# Side-chain edits in a minibinder against an archaeal NusA-like factor

The target was the NusA-like transcription termination signal-binding factor from Archaea.

Target sequence: MAKTIDMQFMRYINLFEKISRVSTTNCFIYNNTIFFAVPKLLVSQAIGPGASNVKRMSETLRKKIKVIIMPNDEKGMKKFVEEIVDPIQINTLELKDGVVFISADRQAKAMLIGRNRVREQELIDILSKTFKIRDLKIG

Starting minibinder: MSELFEELESLFKWLLRRPNISPRFRRFLERQYAEYKRSYKRAERRGGSASPEELRILRRIAKRVPERVRRAQ

Computed backbone of the complex, before any changes:
């Protein structure tokens, strides 16, 4: 199971590099969308003229593709989360003692948690990998 | 101004951490980074304000480095 998932992400990463000429290992899934995170100055190259690279990747993988900005540190965490959960809006994001606290309106909170807490777990996994956090609480 | 400095710092950290960059590409990156650092230090001494010349240098680096990344792969 874990090996099959790792091979899937390697396929995504290899295709991304082939099409965009930008190498990244920061690839994850949220809400059935494949995300690739790259430095801001490489985003335009990764997307390609007229979004041609993203369209080509999307057609090949038959999945929605997004290229987002790789955060440098915890200061970029709110913007990073906002780009991942778009169009769901969050009010605030705070990091305290390794725990991320997201504040959102009632409807947005339900969407961020998702059925069987699936979206919440996806966010925890992404943030743990990217920022080394312990937990996420959505309030 | 601080935006362009932050963007370039992010790009250089990303690229210079890569494990298998060619010696030619590494030398190019190190040269660009050195020029970036000189501009950063001058702007820092002025309280974070980049001069018009420093802006031209930073914009040139911000154009050249991504273009070389595209061609190097």
């Amino acid at each position: 199971m874990a090996k099959t998932i790792d091979m899937q992400f390697m396929r995504y990463i290899n295709l991304f590099e082939k099409i965009s000429r930008v190498s990244t290992t920061n690839c994850f899934i949220y809400n059935n969308t494949i995300f690739f995170a790259v430095p801001k100055l490489l985003v335009s190259q990764a997307i390609g003229p007229g979004a041609s690279n993203v369209k080509r990747m999307s057609e090949t993988l038959r999945k929605k593709i997004k290229v987002i900005i790789m955060p440098n540190d915890e200061k970029g965490m709110k913007k990073f989360v906002e780009e991942i959960v778009d169009p769901i809006q969050i009010n605030t994001l705070e990091l305290k003692d390794g725990v991320v606290f997201i504040s959102a309106d009632r409807q947005a909170k339900a969407m961020l948690i998702g059925r069987n807490r699936v979206r919440e777990q996806e966010l925890i996994d992404i943030l743990s990998k990217t920022f080394k956090i312990r937990d996420l609480k959505i309030g | 101004m601080s935006e362009l400095f932050e963007e370039l710092e992010s790009l250089f950290k990303w690229l210079l951490r890569r494990p298998n960059i060619s010696p030619r590409f590494r030398r190019f990156l190190e040269r660009q980074y050195a020029e970036y650092k000189r501009s950063y230090k001058r702007a820092e001494r002025r309280g974070g304000s980049a001069s018009p010349e420093e802006l031209r240098i930073l914009r040139r680096i911000a154009k050249r480095v991504p273009e070389r990344v595209r061609r190097a792969q």

All structures and binding effects described here were predicted by computation, and none was measured.

## The binder's helices against target residues P39 to L42

The first mutant combined E7M and L11R in the binder's first helix and ranked far lower than its parent, the best design so far. E7 had formed a salt bridge with target K40 and rested against L41, while L11 had lain on the nonpolar side chains of target P39, L41 and L42. The mutant could not be placed reliably on the target. Removing an ion pair and putting a charge on a hydrophobic patch could both have been costly, but this mutant did not separate them.

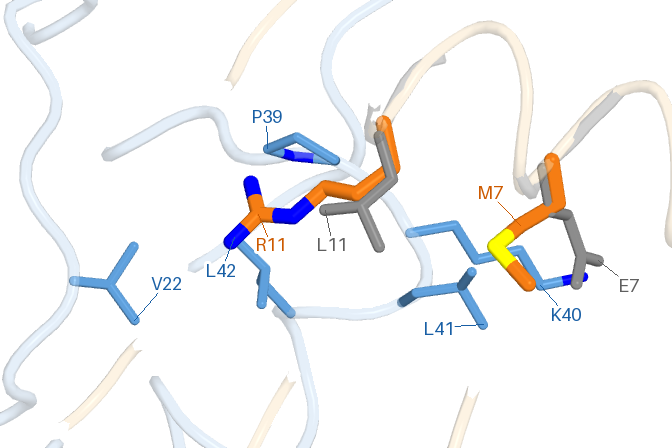
E7M and L11R overlaid on the parent's pose near target P39 to L42, with old side chains gray, new ones orange and target residues blue. Only one of the repeated predictions is pictured each time, with dashes for its possible hydrogen bonds; only those that persist from model to model count as bonds in the text.

P66W, in the third helix, also ranked far lower. The compact proline had sat against target L41 and L42, and with tryptophan there the prediction settled on no dependable binding mode. A large, rigid indole probably did not fit the available space.

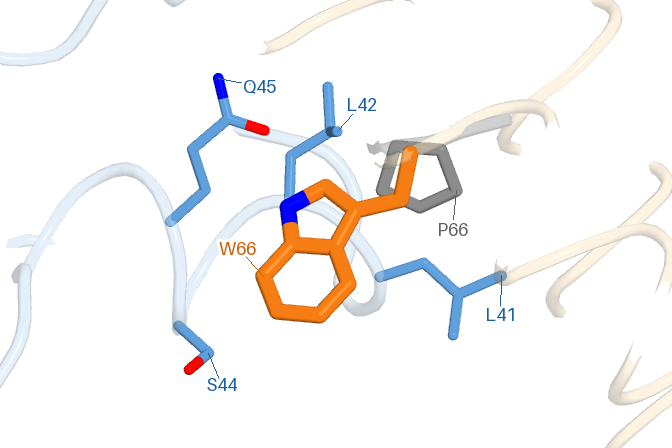
P66W superimposed on the parent's pose beside target L41, L42 and Q45.

The W14K mutant fell far below the parent. From the first helix, W14 had spanned target S23, T24, P39, L42 and M70; the lysine version had no well-defined position on the target. A narrow, charged chain would be expected to cover this broad, partly nonpolar surface poorly.

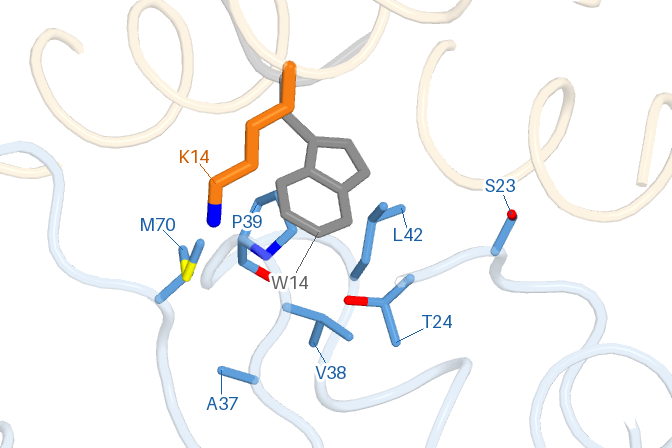
W14K overlaid on the parent's pose among target S23, T24, P39, L42 and M70.

## The target loops around N72 and S23

With S10Q, the design ranked higher. Serine, in the first helix, had offered only a hydrogen bond to target N72. Glutamine kept that bond, lay against target P39, M70 and N72, and hydrogen-bonded to the backbone of K40 and M70. Its longer reach and an amide able both to donate and to accept hydrogen bonds plausibly explained the gain. This mutant became the parent.

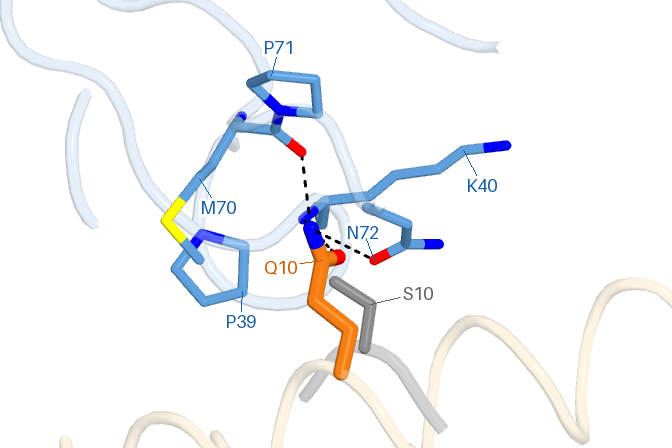
S10Q with target P39, K40, M70 and N72.

Changing that glutamine to glutamate, Q10E, gave a lower rank. The side chain still touched target N72 but lost its hydrogen bonds and its contact with P39 and M70, although binder R18 now leaned on target S23. Glutamate is almost the same shape as glutamine, so the loss probably came from its charge and its inability to donate a hydrogen bond to a backbone carbonyl.

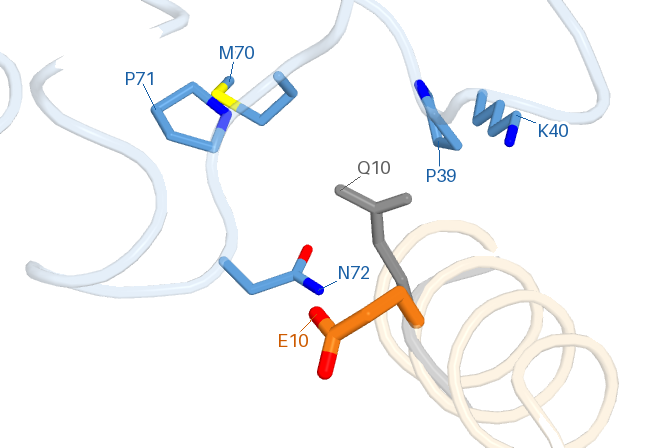
Q10E beside target P39, K40, M70 and N72.

R18Y, in the loop after the first helix, left the rank about the same. Arginine had only grazed target E17 and S23, whereas tyrosine rested on S23 and hydrogen-bonded to its backbone. These added contacts brought no evident benefit, and the edit was not kept.

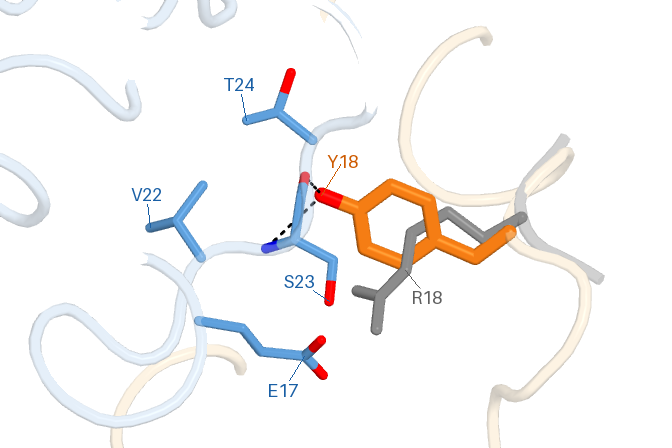
R18Y near target E17, V22, S23 and T24.

## The patch around target K40, L41 and L42

Made alone, L11R ranked far lower. Leucine's contacts with target P39, L41 and L42 gave way to a complex with no trustworthy arrangement, most likely because a charged guanidinium group is costly to bury there. This edit could therefore have been enough to account for the first mutant's result.

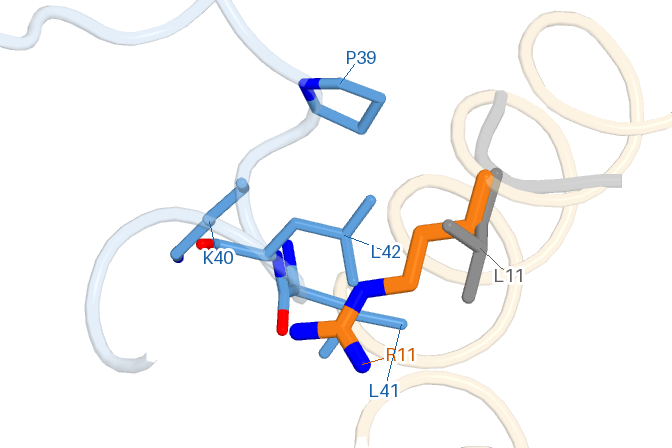
L11R superimposed on the parent's pose against target P39 to L42.

The E7L mutant ranked lower than the parent. Leucine lay against target K40 and L41 as glutamate had, but could not form the salt bridge to K40. Nonpolar contact apparently did not compensate for the missing charge.

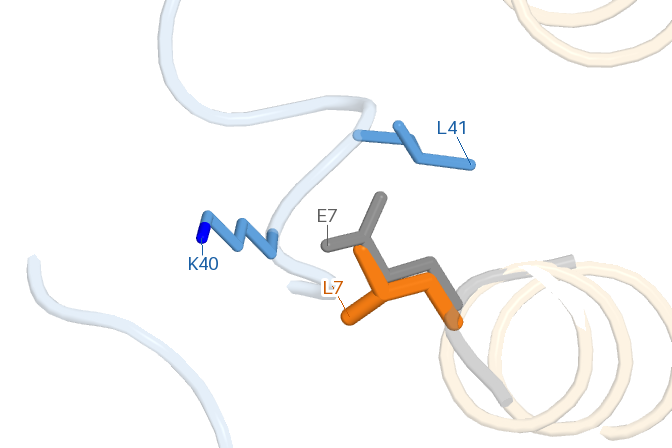
E7L beside target K40 and L41.

The rank hardly moved with V69L in the third helix. Valine had been at the margins of target R21, L42 and Q45 in the parent's model. Leucine reached L42 more fully, and binder Q73 gained hydrogen bonds involving the backbone with target R21. The position seemed to tolerate a larger aliphatic group without rewarding it, and valine stayed.

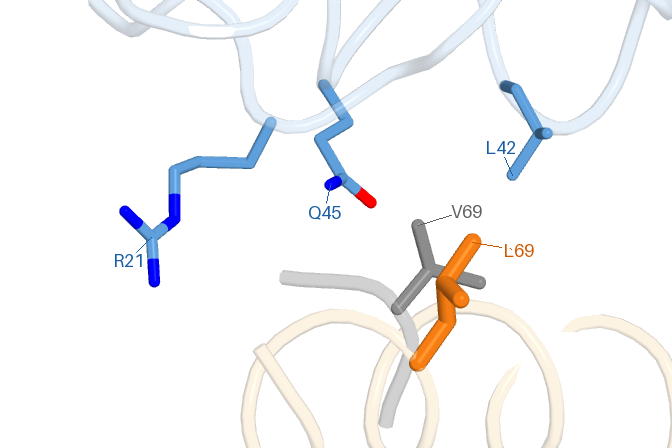
V69L among target R21, L42 and Q45.

E7D ranked higher and was carried forward with Q10. Like glutamate, aspartate formed the salt bridge with target K40 and touched K40 and L41, so the contacts did not explain the improvement. One possibility is that the shorter acid gave up less freedom of movement in forming the same ion pair.

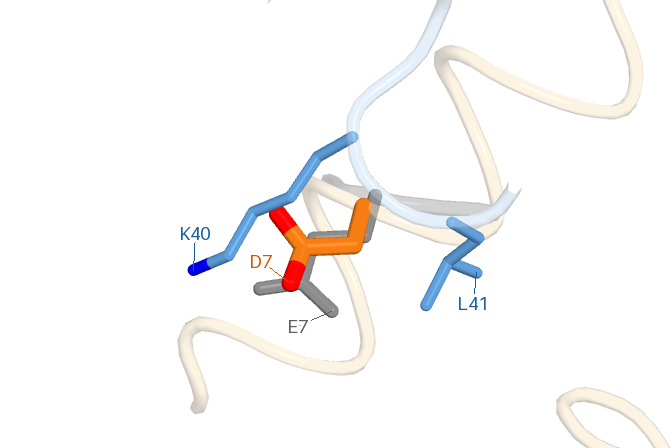
E7D with target K40 and L41.

## The first helix and its neighbours on the third

Together, Q10I and W14V ranked far lower. Isoleucine still touched target P39 and N72 but could not reproduce glutamine's hydrogen bonds to K40, M70 and N72. Valine retained P39 and M70 while losing tryptophan's reach to target V22, S23, T24 and L42. On the third helix, binder P66 also lost contact with target L41, and V69 with L42. Either edit may have contributed, and both placed β-branched residues, which are less favorable in helices, in the first helix.

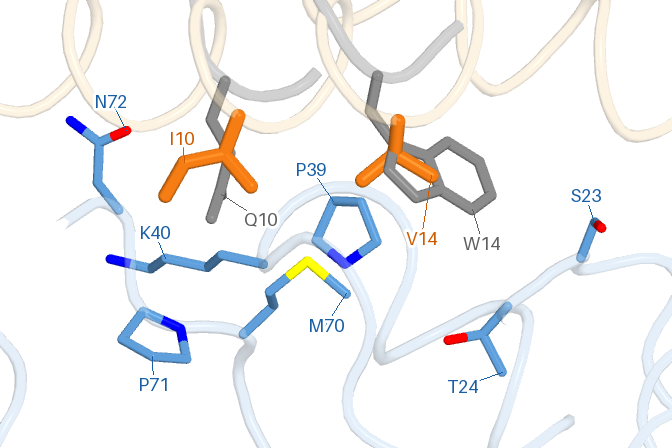
Q10I and W14V with target S23, T24, P39, K40, M70 and N72.

Although chemically conservative, L8M ranked far lower. Methionine touched target L41 as leucine had, but binder P66 again came away from L41 and V69 from target L42. This suggested that the branched leucine on the first helix helped to seat the third, and that the longer methionine disturbed their shared fit.

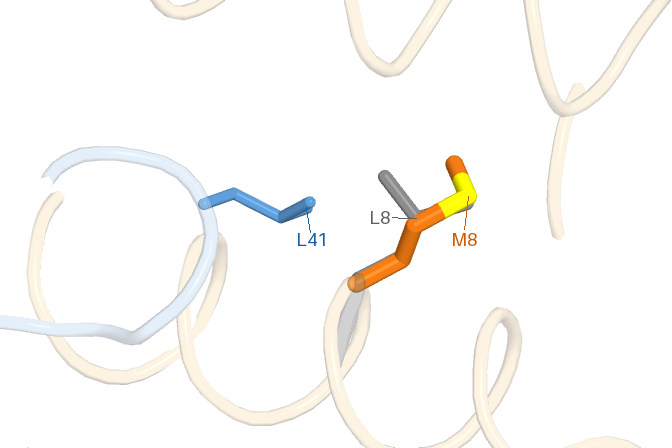
L8M against target L41.

A mutant carrying E6D and R70N ranked about level with the parent and was set aside. In the first helix, either acid at position 6 only brushed target N72. In the third, asparagine kept arginine's contact with target Q45 and added a hydrogen bond from its backbone to target R21, while binder V69 lost contact with target L42. The changes may have been individually minor or may have cancelled out.

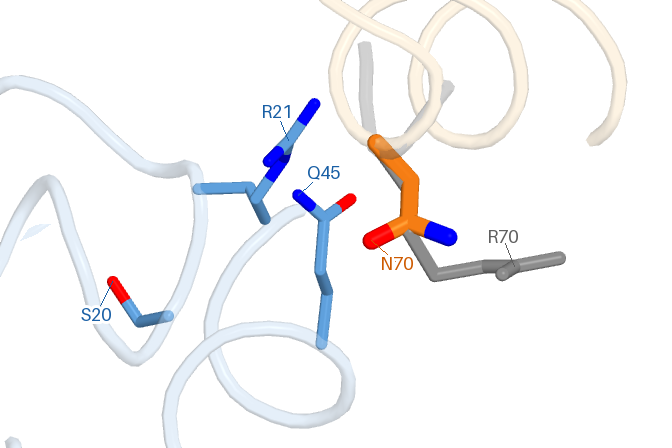
R70N near target S20, R21 and Q45.

P66Y ranked far below the parent. As with tryptophan, replacing the proline that had rested on target L41 and L42 left the binder's placement uncertain. The agreement between the aromatic substitutions strengthened the inference that large rings did not fit here.

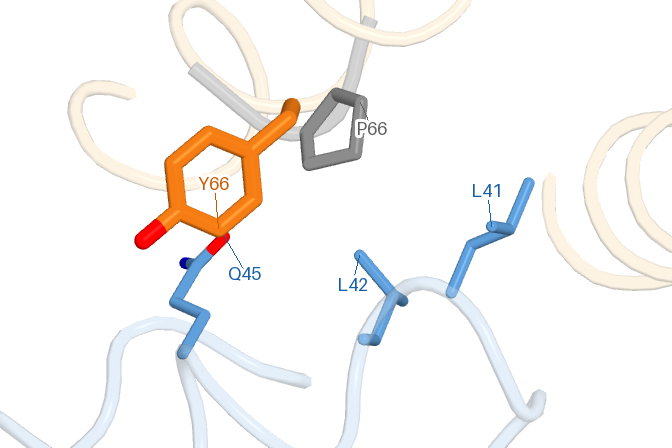
P66Y overlaid on the parent's pose beside target L41, L42 and Q45.

The pairing of P66I with A72G ranked higher, and both edits entered the parent. Isoleucine lay against target L41 but no longer against L42. In the binder's terminal loop, alanine had made no persistent target contact and glycine just reached R21, while binder R71 gained a hydrogen bond to that target residue through its backbone. Replacing proline may have regularized the third helix, or glycine may have let the tail turn toward the target. Neither edit was tested alone.

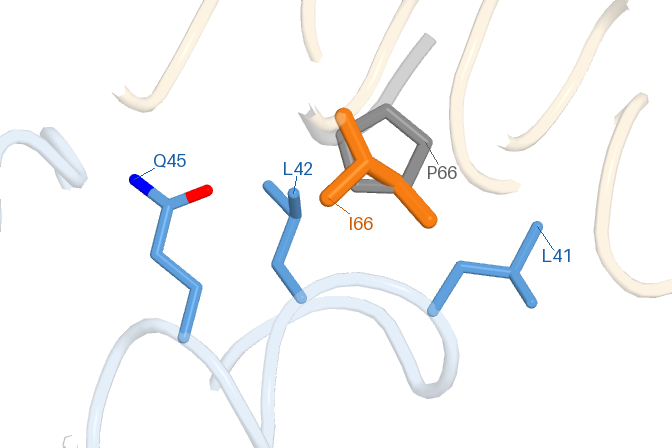
P66I with target L41, L42 and Q45.

Removing a side chain with L8G produced a lower rank. Glycine scarcely reached target L41, on which leucine had rested, and binder L11 lost contact with target P39. Binder W14 gained contact with target V38 and R18 formed a salt bridge with target E17, but these did not make up the difference. Glycine probably left a gap and loosened the helix; together with L8M, this pointed to a need for leucine's particular shape.

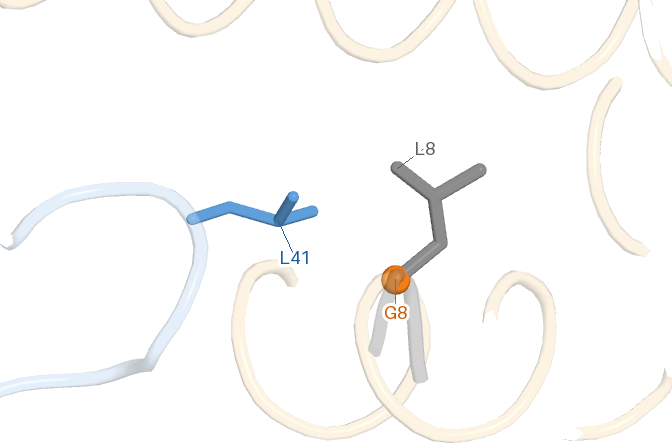
L8G beside target L41.

D7Y combined with L11M ranked far lower, and no reliable complex emerged. Aspartate had paired with target K40, and leucine had covered target P39, L41 and L42. Tyrosine removed the charge and added bulk, while methionine changed the shape of a central hydrophobic contact. Their separate effects remained unknown.

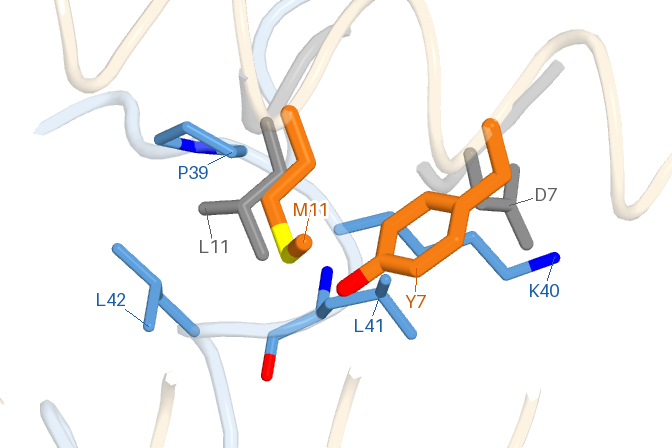
D7Y and L11M superimposed on the parent's pose near target P39 to L42.

## The binder loop beside target S23

R18M ranked higher and was retained. Methionine settled against target S23, which arginine had only skimmed, and binder W14 gained contact with target V38. A flexible, uncharged chain may have suited this edge of the interface. Contact with S23 was unlikely to be the whole explanation, since tyrosine had also made it, in an earlier parent, without improving the rank.

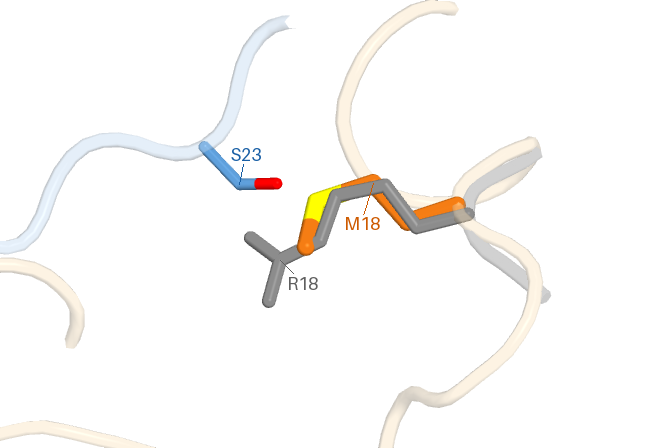
R18M against target S23.

## The complex as a whole

The best design carried E7D, S10Q, R18M, P66I and A72G. It ranked far higher than the starting design, and its interface was predicted with confidence.

Final minibinder: MSELFEDLEQLFKWLLRMPNISPRFRRFLERQYAEYKRSYKRAERRGGSASPEELRILRRIAKRVIERVRRGQ

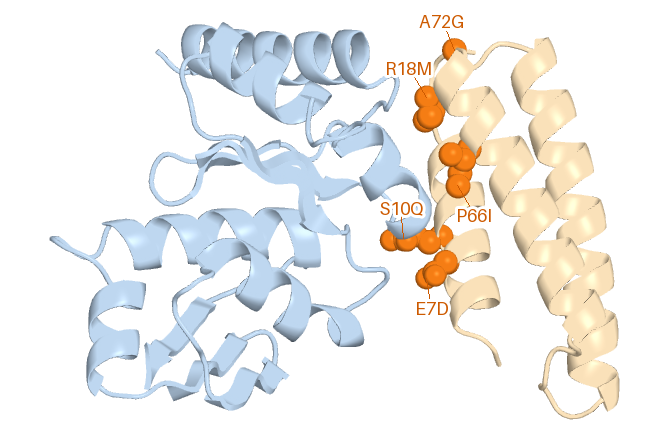
The final complex, with the target pale blue, the binder pale orange and side chains that differ from the start shown as orange spheres.

The predictions favored a closely fitted hydrophobic center over target P39, L41 and L42. Binder L8 and L11 supplied aliphatic contacts, and W14 spread across target T24, V38, P39 and M70 while hydrogen-bonding to the backbone of S23. Positive charge at binder position 11 or 14 was strongly disfavored, and neither methionine nor glycine could stand in for L8. At position 66, proline or isoleucine, the latter tested only with G72, suited target L41, whereas large aromatic rings did not.

Around this center, the predictions favored specific polar partners. Target K40 called for an acid at binder position 7, with aspartate preferred to glutamate and a hydrophobic replacement best avoided; binder E3 also paired with K40 in the final model. Position 10 was best served by glutamine, a neutral amide long enough to reach target N72 and the backbone of K40 and M70, and an acid there was disfavored. At the rim, methionine was preferred at position 18, beside target S23, while positions 6, 69 and 70 tolerated the substitutions tried. Extra contacts at these margins did not by themselves improve predicted binding.